A binder for the HK97 gp10 family phage protein from Gemella faces two chemical tasks at once. It must cover nonpolar side chains spread over several helices, and it must supply hydrogen-bond partners to the exposed edge of a β-strand, with charged residues bordering both surfaces.

The target sequence is: MSNIISIGISDFGLQEYLETYPLKVHIIADKAAYKAAKEGRALLLVTSPVKSGRYARGWSVRNNTTVASGIEYVVHNKNSPYSVHLLEDGHEMFIRGVYTGKRVAGIPHFEKAKEKAGDLFEQYFDDGLRSLD

The starting design, a 68-residue minibinder, is: LSEALLEIIDALTERIAPGYPRIRFFPRPAPPNPPPDPNADPEEELRRFNRFRQRIYNHLYEIIKRYQ

Modelled complex:
């Protein structure tokens, strides 16, 4: 931290406040990111295509934060790793290895959750900053 | 005078996070050091980073103004 007084800030109470401000904002950003990630996962649970339910139940949140990367939460599927692209965008239908000539339509869920989680982070971060006052 | 305040705000925001907090979505179990999203849009990531910093700048600026 540079010497704030040398830059024209003479209020000692303000200087003390500013020394803790980065930590306070970091905690707010972390909480906002975690909450947004959990709600992105929750959206995936209800919007994912369902047959056995194994794919939909596979969504999980992991804290991947490091000093180098900064705050990072990973939403990932533990169960059906090869299915997401096929389910999201659709695919050609095969029966016993033979192409039927038909295409199975996709069910959008993955990209919707990504977009929503980003929006929720910004909303929760704004809310957190306002509460800091 | 305003420039000095912006330098203080810039220095403080650099201590908060090295970049925009990220929520990454993977179809598979993510490895400990997951690869970059091949569909990521660098310009959109830059816009998100700028908005994140701008929110911090605006909030901190209003706090400092109250003490003056």
């Amino acid at each position: 931290m540079s010497n704030i007084i040398s830059i024209g800030i003479s209020d000692f109470g303000l200087q003390e406040y500013l020394e803790t401000y980065p930590l306070k904002v970091h905690i707010i950003a972390d909480k906002a990111a975690y909450k947004a990630a959990k709600e992105g996962r929750a959206l995936l649970l209800v919007t994912s295509p369902v047959k056995s339910g194994r794919y939909a139940r596979g969504w999980s949140v992991r804290n991947n934060t490091t000093v180098a990367s900064g705050i990072e939460y990973v939403v990932h599927n533990k169960n059906s790793p090869y299915s997401v692209h096929l389910l999201e965008d659709g695919h050609e239908m095969f029966i016993r290895g033979v192409y039927t000539g038909k295409r199975v339509a996709g069910i959008p869920h993955f990209e919707k959750a990504k977009e929503k989680a980003g929006d929720l982070f910004e909303q929760y971060f704004d809310d957190g900053l306002r509460s800091l006052d | 005078l305003s420039e000095a305040l912006l330098e203080i705000i810039d220095a403080l925001t650099e201590r908060i996070a090295p970049g925009y907090p990220r929520i990454r979505f993977f179809p598979r179990p993510a490895p400990p050091n997951p690869p970059p999203d091949p569909n990521a849009d660098p310009e959109e990531e830059l816009r998100r980073f700028n908005r994140f910093r701008q929110r911090i700048y605006n909030h901190l600026y209003e706090i400092i103004k109250r003490y003056q």

This design lays two helices against the target and pairs a short strand, binder residues 22 to 26, with the target's strand edge. All structures and outcomes here are computed predictions, and none has been confirmed by experiment. Each variant is built on the best design so far and compared with it. Swapped residues belong to the binder, and the residues they touch belong to the target.

The first variant combines Ile16→Glu and Phe52→Glu. Ile16, in the first helix, rests on target Pro22 and Val25, while Phe52, in the second, meets Ala29, Phe121 and Phe125. Predicted affinity decreases sharply, and no reliable binding arrangement emerges. Burying carboxylates in nonpolar patches is probably costly, though neither swap is isolated.

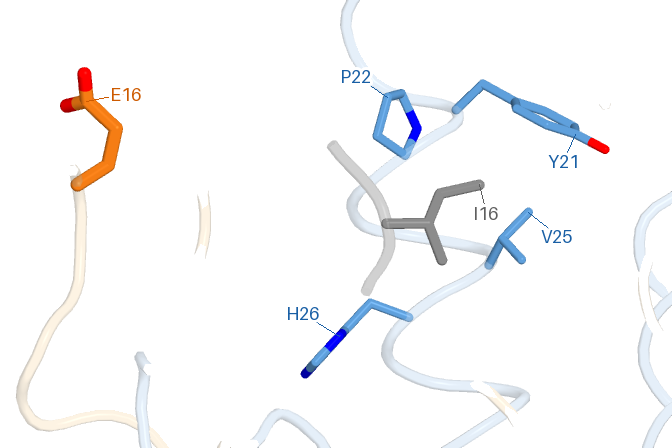
Ile16→Glu is overlaid on the earlier pose near target Tyr21, Pro22, Val25 and His26, with the old side chain gray, the new orange and target residues blue. Dashes in these pictures mark polar contacts in a single prediction; the text counts only contacts that most of the models share.

Ile64→Leu alters a second-helix residue that touches target Leu18. The calculation strongly disfavors it and cannot place the binder with confidence. Since these side chains are isomers, the position of the branch may matter more than hydrophobicity.

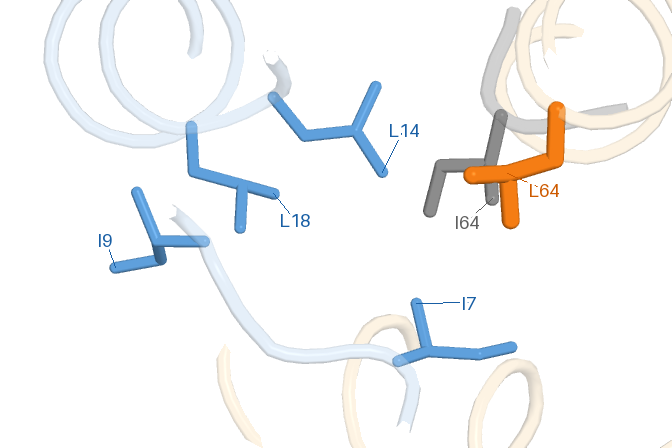
Ile64→Leu is shown with target Ile7, Ile9, Leu14 and Leu18.

In the binder's strand, Ile23→Lys replaces a side chain lying on target Ala33, Ala36 and Ala37. A large decrease in predicted affinity follows, and the pose becomes uncertain. The alanine methyl groups presumably offer nothing to compensate a charged amine for losing water.

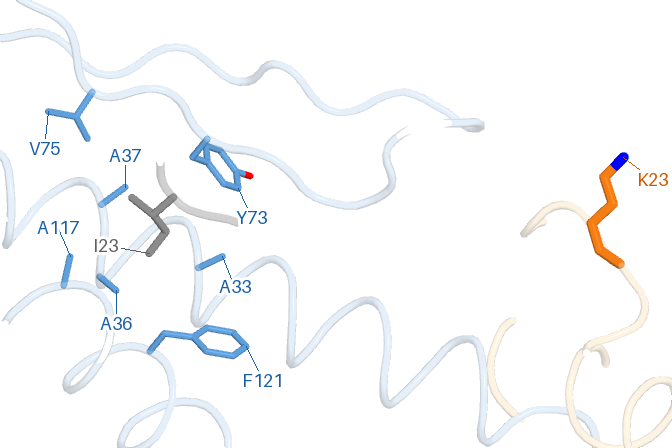
Ile23→Lys is overlaid on the earlier pose near target Ala33, Ala36 and Ala37.

Ile64→Arg changes the residue facing target Leu18. This variant is heavily disfavored by the calculation, leaving no dependable contacts to inspect. Arginine adds charge and, like leucine, lacks isoleucine's branch at the β-carbon; either difference could contribute.

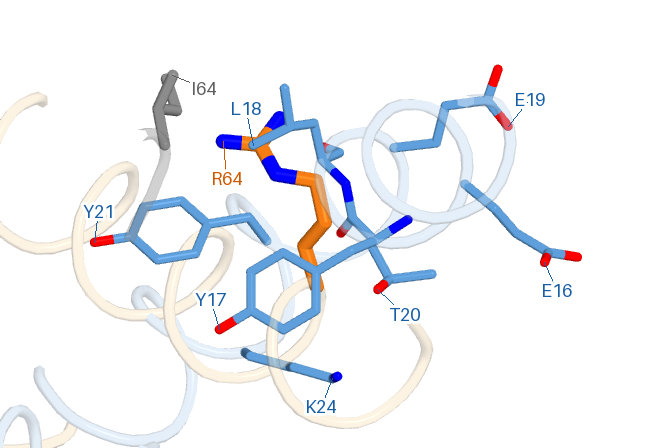
Ile64→Arg is overlaid on the earlier pose near target Tyr17, Leu18 and Tyr21.

Ile56→Leu acts midway along the second helix, where isoleucine contacts target Val25 and Phe125. Predicted affinity decreases steeply, and the complex is no longer well defined. Moving the branch outward may spoil the fit between these target helices.

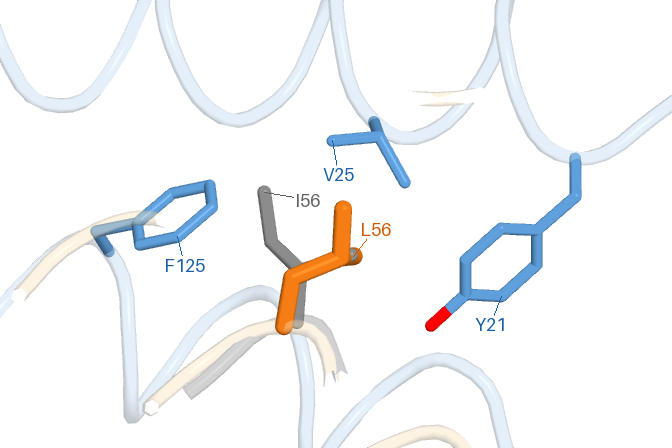
Ile56→Leu is shown with target Tyr21, Val25 and Phe125.

Phe52→Leu is paired with Leu60→Met. The phenylalanine covers target Ala29, Phe121 and Phe125, and the leucine leans on Tyr21. The calculation strongly disfavors the pair and finds no convincing pose. Staying nonpolar appears insufficient, although the loss cannot be assigned to either swap.

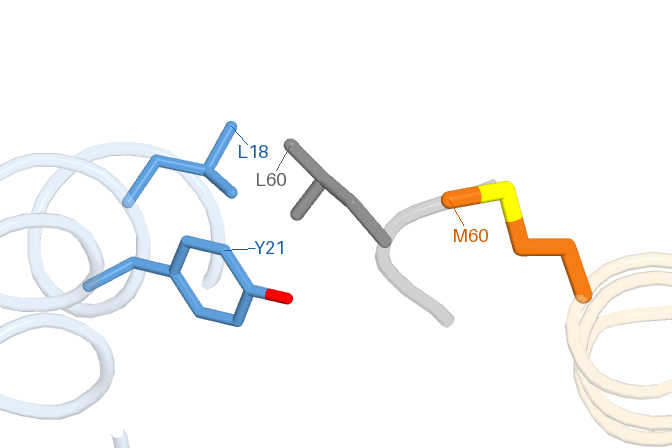
Leu60→Met is overlaid on the earlier pose near target Leu18 and Tyr21.

Arg15→Glu and Ile16→Val alter neighbors that both touch target Pro22, with the arginine also reaching Met1 and the isoleucine Val25. Predicted affinity decreases greatly, and the binder's placement is unresolved. The reversed charge, the shorter nonpolar side chain or both could be responsible.

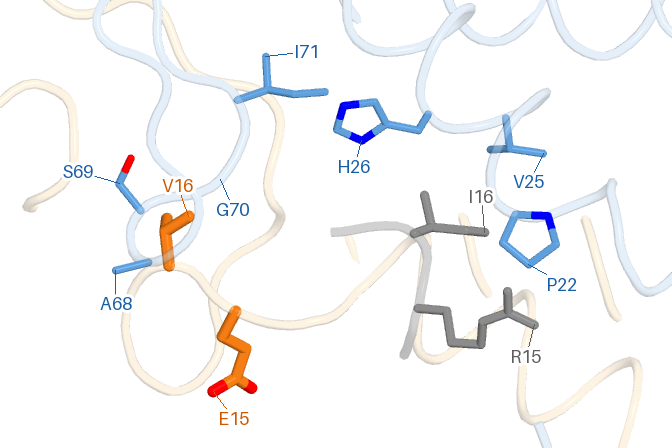
Arg15→Glu and Ile16→Val are overlaid on the earlier pose near target Pro22, Val25 and His26.

Arg28→Tyr, at a loop position touching target Pro81 and Tyr82, comes with Ile64→Val, opposite Leu18. Predicted affinity increases, and both swaps are carried forward. Tyr28 only grazes Pro81, while Val64 settles against Leu14. Valine retains the β-branch that leucine and arginine lack, which may explain its acceptance, but either swap could supply the gain.

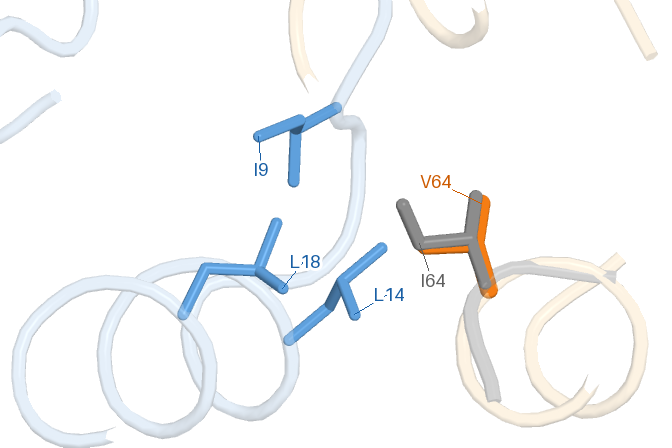
Ile64→Val is shown with target Ile9, Leu14 and Leu18.

On this background, Leu12→Phe and Leu60→Ala replace leucines that contact target Met1 and Leu18 in the first case and Tyr21 in the second. The variant is strongly disfavored by the calculation. Phe12 meets Leu18 and Glu19, and Ala60 still reaches Tyr21. Extra bulk at one site or thinner packing at the other may be the cause.

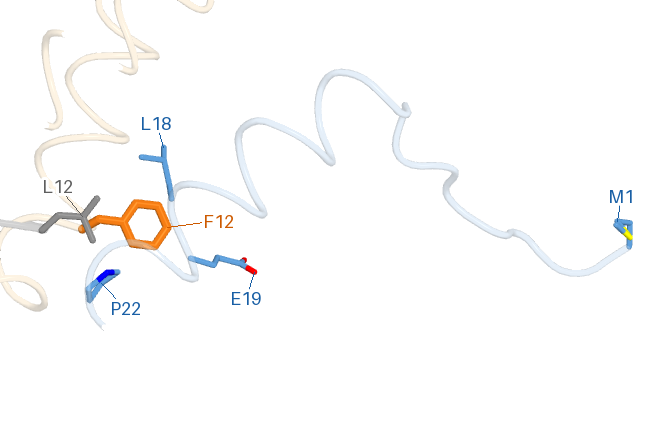
Leu12→Phe is shown with target Met1, Leu18, Glu19 and Pro22.

Phe26→Tyr adds a hydroxyl to a strand residue that lies against target Val74 and shares a backbone hydrogen bond with Val75. The calculation favors this swap, which joins the best design so far. Tyr26 keeps both contacts and recovers a backbone bond to Asn77 seen in the starting design. No partner for the hydroxyl is evident, so the benefit may come indirectly from better seating of the strand.

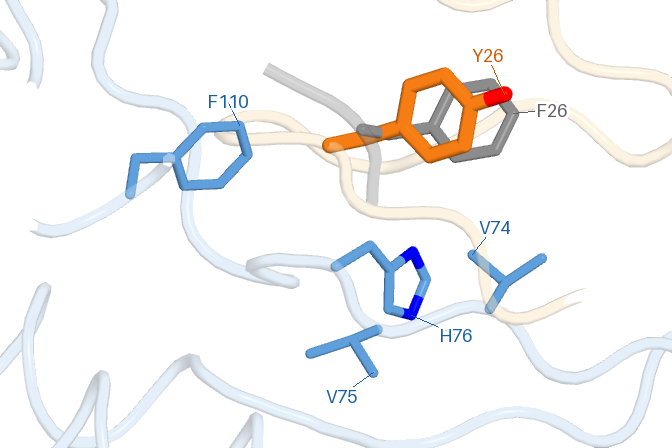
Phe26→Tyr is shown with target Val74, Val75, His76 and Phe110.

Phe25→Ala and Pro27→Glu flank that tyrosine. Phe25 occupies a pocket formed by target Gly40, Leu44, Val75, Phe110, Ala113, Lys114 and Ala117; Pro27 touches Phe110 and bonds through its backbone to Tyr55. There is a large decrease in predicted affinity. The binder shifts, Ala25 meets Val84 and Phe110, and Glu27 forms a salt bridge with Arg62, while binder Tyr26 loses its strand pairing. Emptying the pocket is a plausible cause, though removing the proline may contribute.

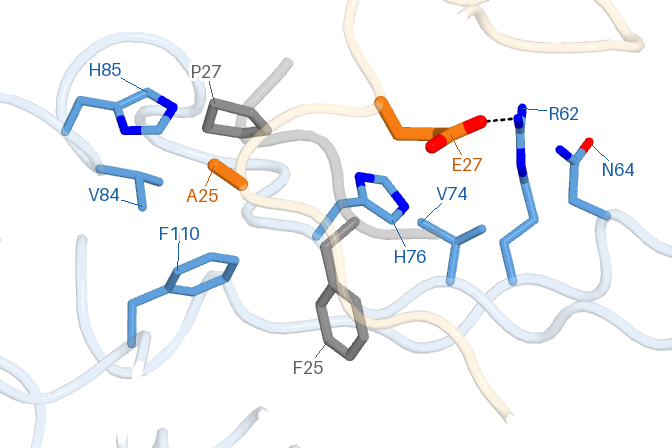
Phe25→Ala and Pro27→Glu are shown near target Arg62, His76, Val84 and Phe110, with the old binder overlaid on the new pose.

Arg51→Ile and Tyr67→Val replace, respectively, a salt-bridge partner of target Glu122 and a ring resting on Gly13 and Leu14. Predicted affinity is essentially unchanged, and neither swap is kept. Ile51 still touches Glu122 and Val67 touches Leu14, suggesting that this charge and this ring are dispensable, unless opposing effects cancel.

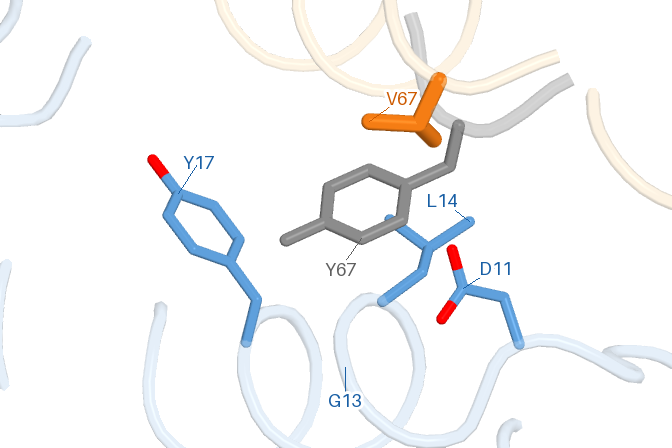
Tyr67→Val is shown with target Asp11, Gly13, Leu14 and Tyr17.

Ile56→Val shortens the side chain between target Val25 and Phe125. The calculation shows no clear preference, so isoleucine stays. Val56 keeps only the Phe125 contact. Set beside the leucine variant, this suggests that β-branching matters more here than volume.

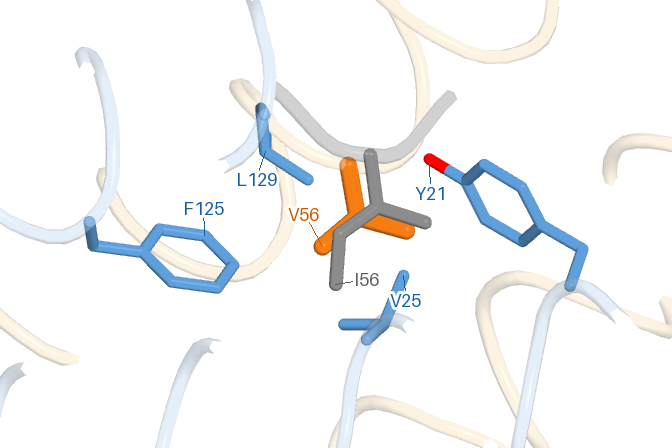
Ile56→Val is shown with target Tyr21, Val25, Phe125 and Leu129.

Phe52→Met removes the ring that contacts target Ala29, Phe121 and Phe125. Predicted affinity decreases, and the swap is dropped. Methionine reaches both phenylalanines but not Ala29. A rigid ring probably fills this aromatic site better than a flexible chain, consistent with the paired swaps that put glutamate or leucine here.

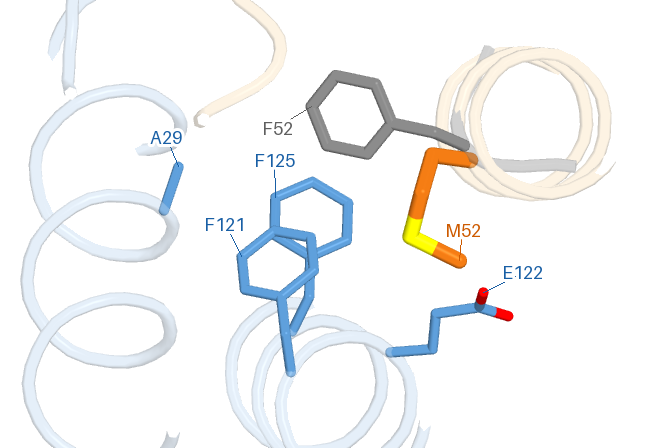
Phe52→Met is shown with target Ala29, Phe121, Glu122 and Phe125.

Phe25→Arg changes only the occupant of the pocket around target Leu44, Val75 and Phe110. It is strongly disfavored by the calculation. In a shifted pose, Arg25 lies along Val84, His85, Glu88 and Phe110 and forms salt bridges with Asp89 and Glu111. These apparently cannot replace a buried ring, which the alanine variant also lacks.

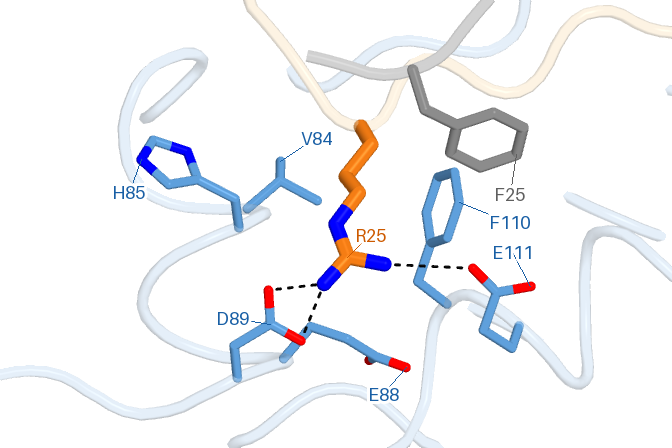
Phe25→Arg is shown near target Val84, Asp89, Phe110 and Glu111, with the old binder overlaid on the new pose.

Arg24→Gln neutralizes a residue that forms a salt bridge with target Glu72 and backbone bonds with Tyr73 and Val75. Predicted affinity holds roughly level, and arginine is retained. Gln24 preserves the backbone pairing, hydrogen-bonds to Glu72 and touches Val74, so a neutral polar group seems adequate.

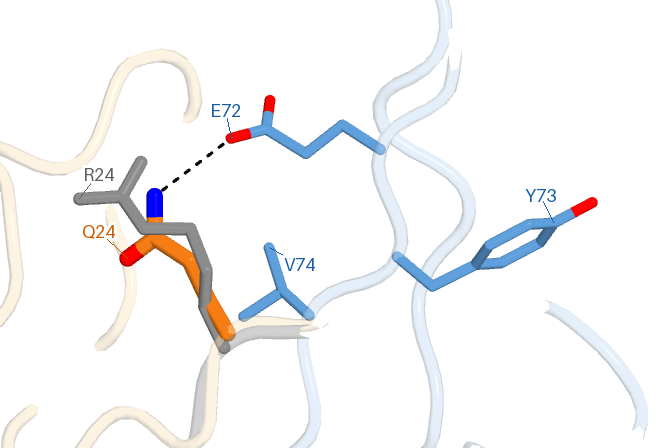
Arg24→Gln is shown with target Glu72, Tyr73 and Val74.

Leu12→Ala is combined with Ala30→Phe. Leu12 now contacts target Ile4 and Leu18, while Ala30, in the loop, touches His76 and bonds through its backbone to Arg62 and His76. Predicted affinity decreases sharply. Ala12 merely brushes Pro22, and Phe30 spreads over Arg62, Asn64, Val74 and His76 without those hydrogen bonds. Lost helix packing, lost loop bonding or both may outweigh the ring's new contacts.

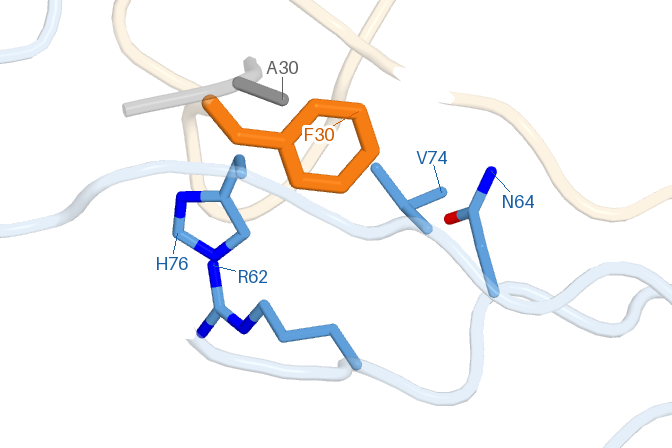
Ala30→Phe is shown with target Arg62, Asn64, Val74 and His76.

His59→Asn replaces a residue that contacts target Tyr21, Leu129 and Leu132 and hydrogen-bonds to Tyr21 and the Leu129 backbone. The calculation rates the two designs about equally, and histidine remains. Asn59 gives up Leu132 but keeps both hydrogen bonds, which probably explains the tolerance.

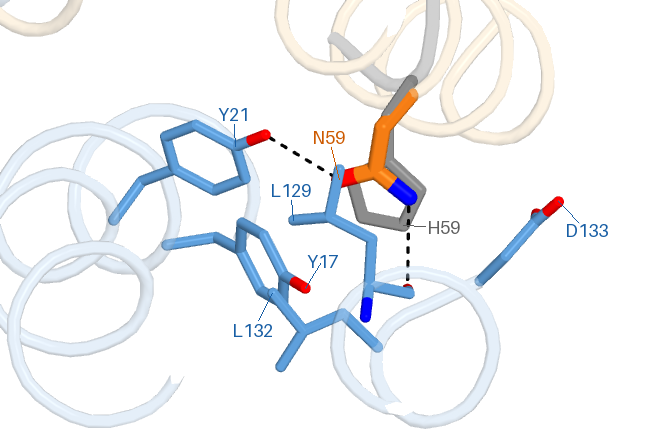
His59→Asn is shown with target Tyr21, Leu129 and Leu132.

The best design overall carries Phe26→Tyr, Arg28→Tyr and Ile64→Val. Its modelled interface is well defined, and its predicted affinity is far above that of the starting design.

Its sequence is: LSEALLEIIDALTERIAPGYPRIRFYPYPAPPNPPPDPNADPEEELRRFNRFRQRIYNHLYEIVKRYQ

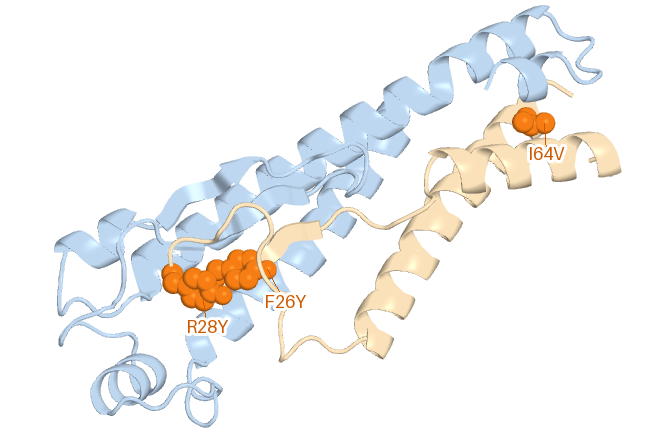
The final complex is shown with the target pale blue, the binder pale orange and side chains that differ from the start as orange spheres.

For this target, the predictions favor a binder strand paired with the target backbone from Ile71 to Asn77 and anchored by nonpolar side chains. Binder Ile23 covers the alanine patch, Phe25 fills the adjoining pocket, and tyrosine is preferred to phenylalanine at position 26. Along the binder's second helix, they favor an aromatic ring at 52 and β-branched residues at 56 and 64. Binder Leu12, Ile16 and Leu60 also appear worth preserving, although that evidence comes only from paired swaps.

The calculation allows more freedom at binder positions 24 and 59, where replacements keep hydrogen bonding, and apparently at 51 and 67. It disfavors charge at the nonpolar anchors, even when new salt bridges form, and it disfavors leucine in place of isoleucine at 56 and 64, where side-chain shape seems to count alongside hydrophobicity.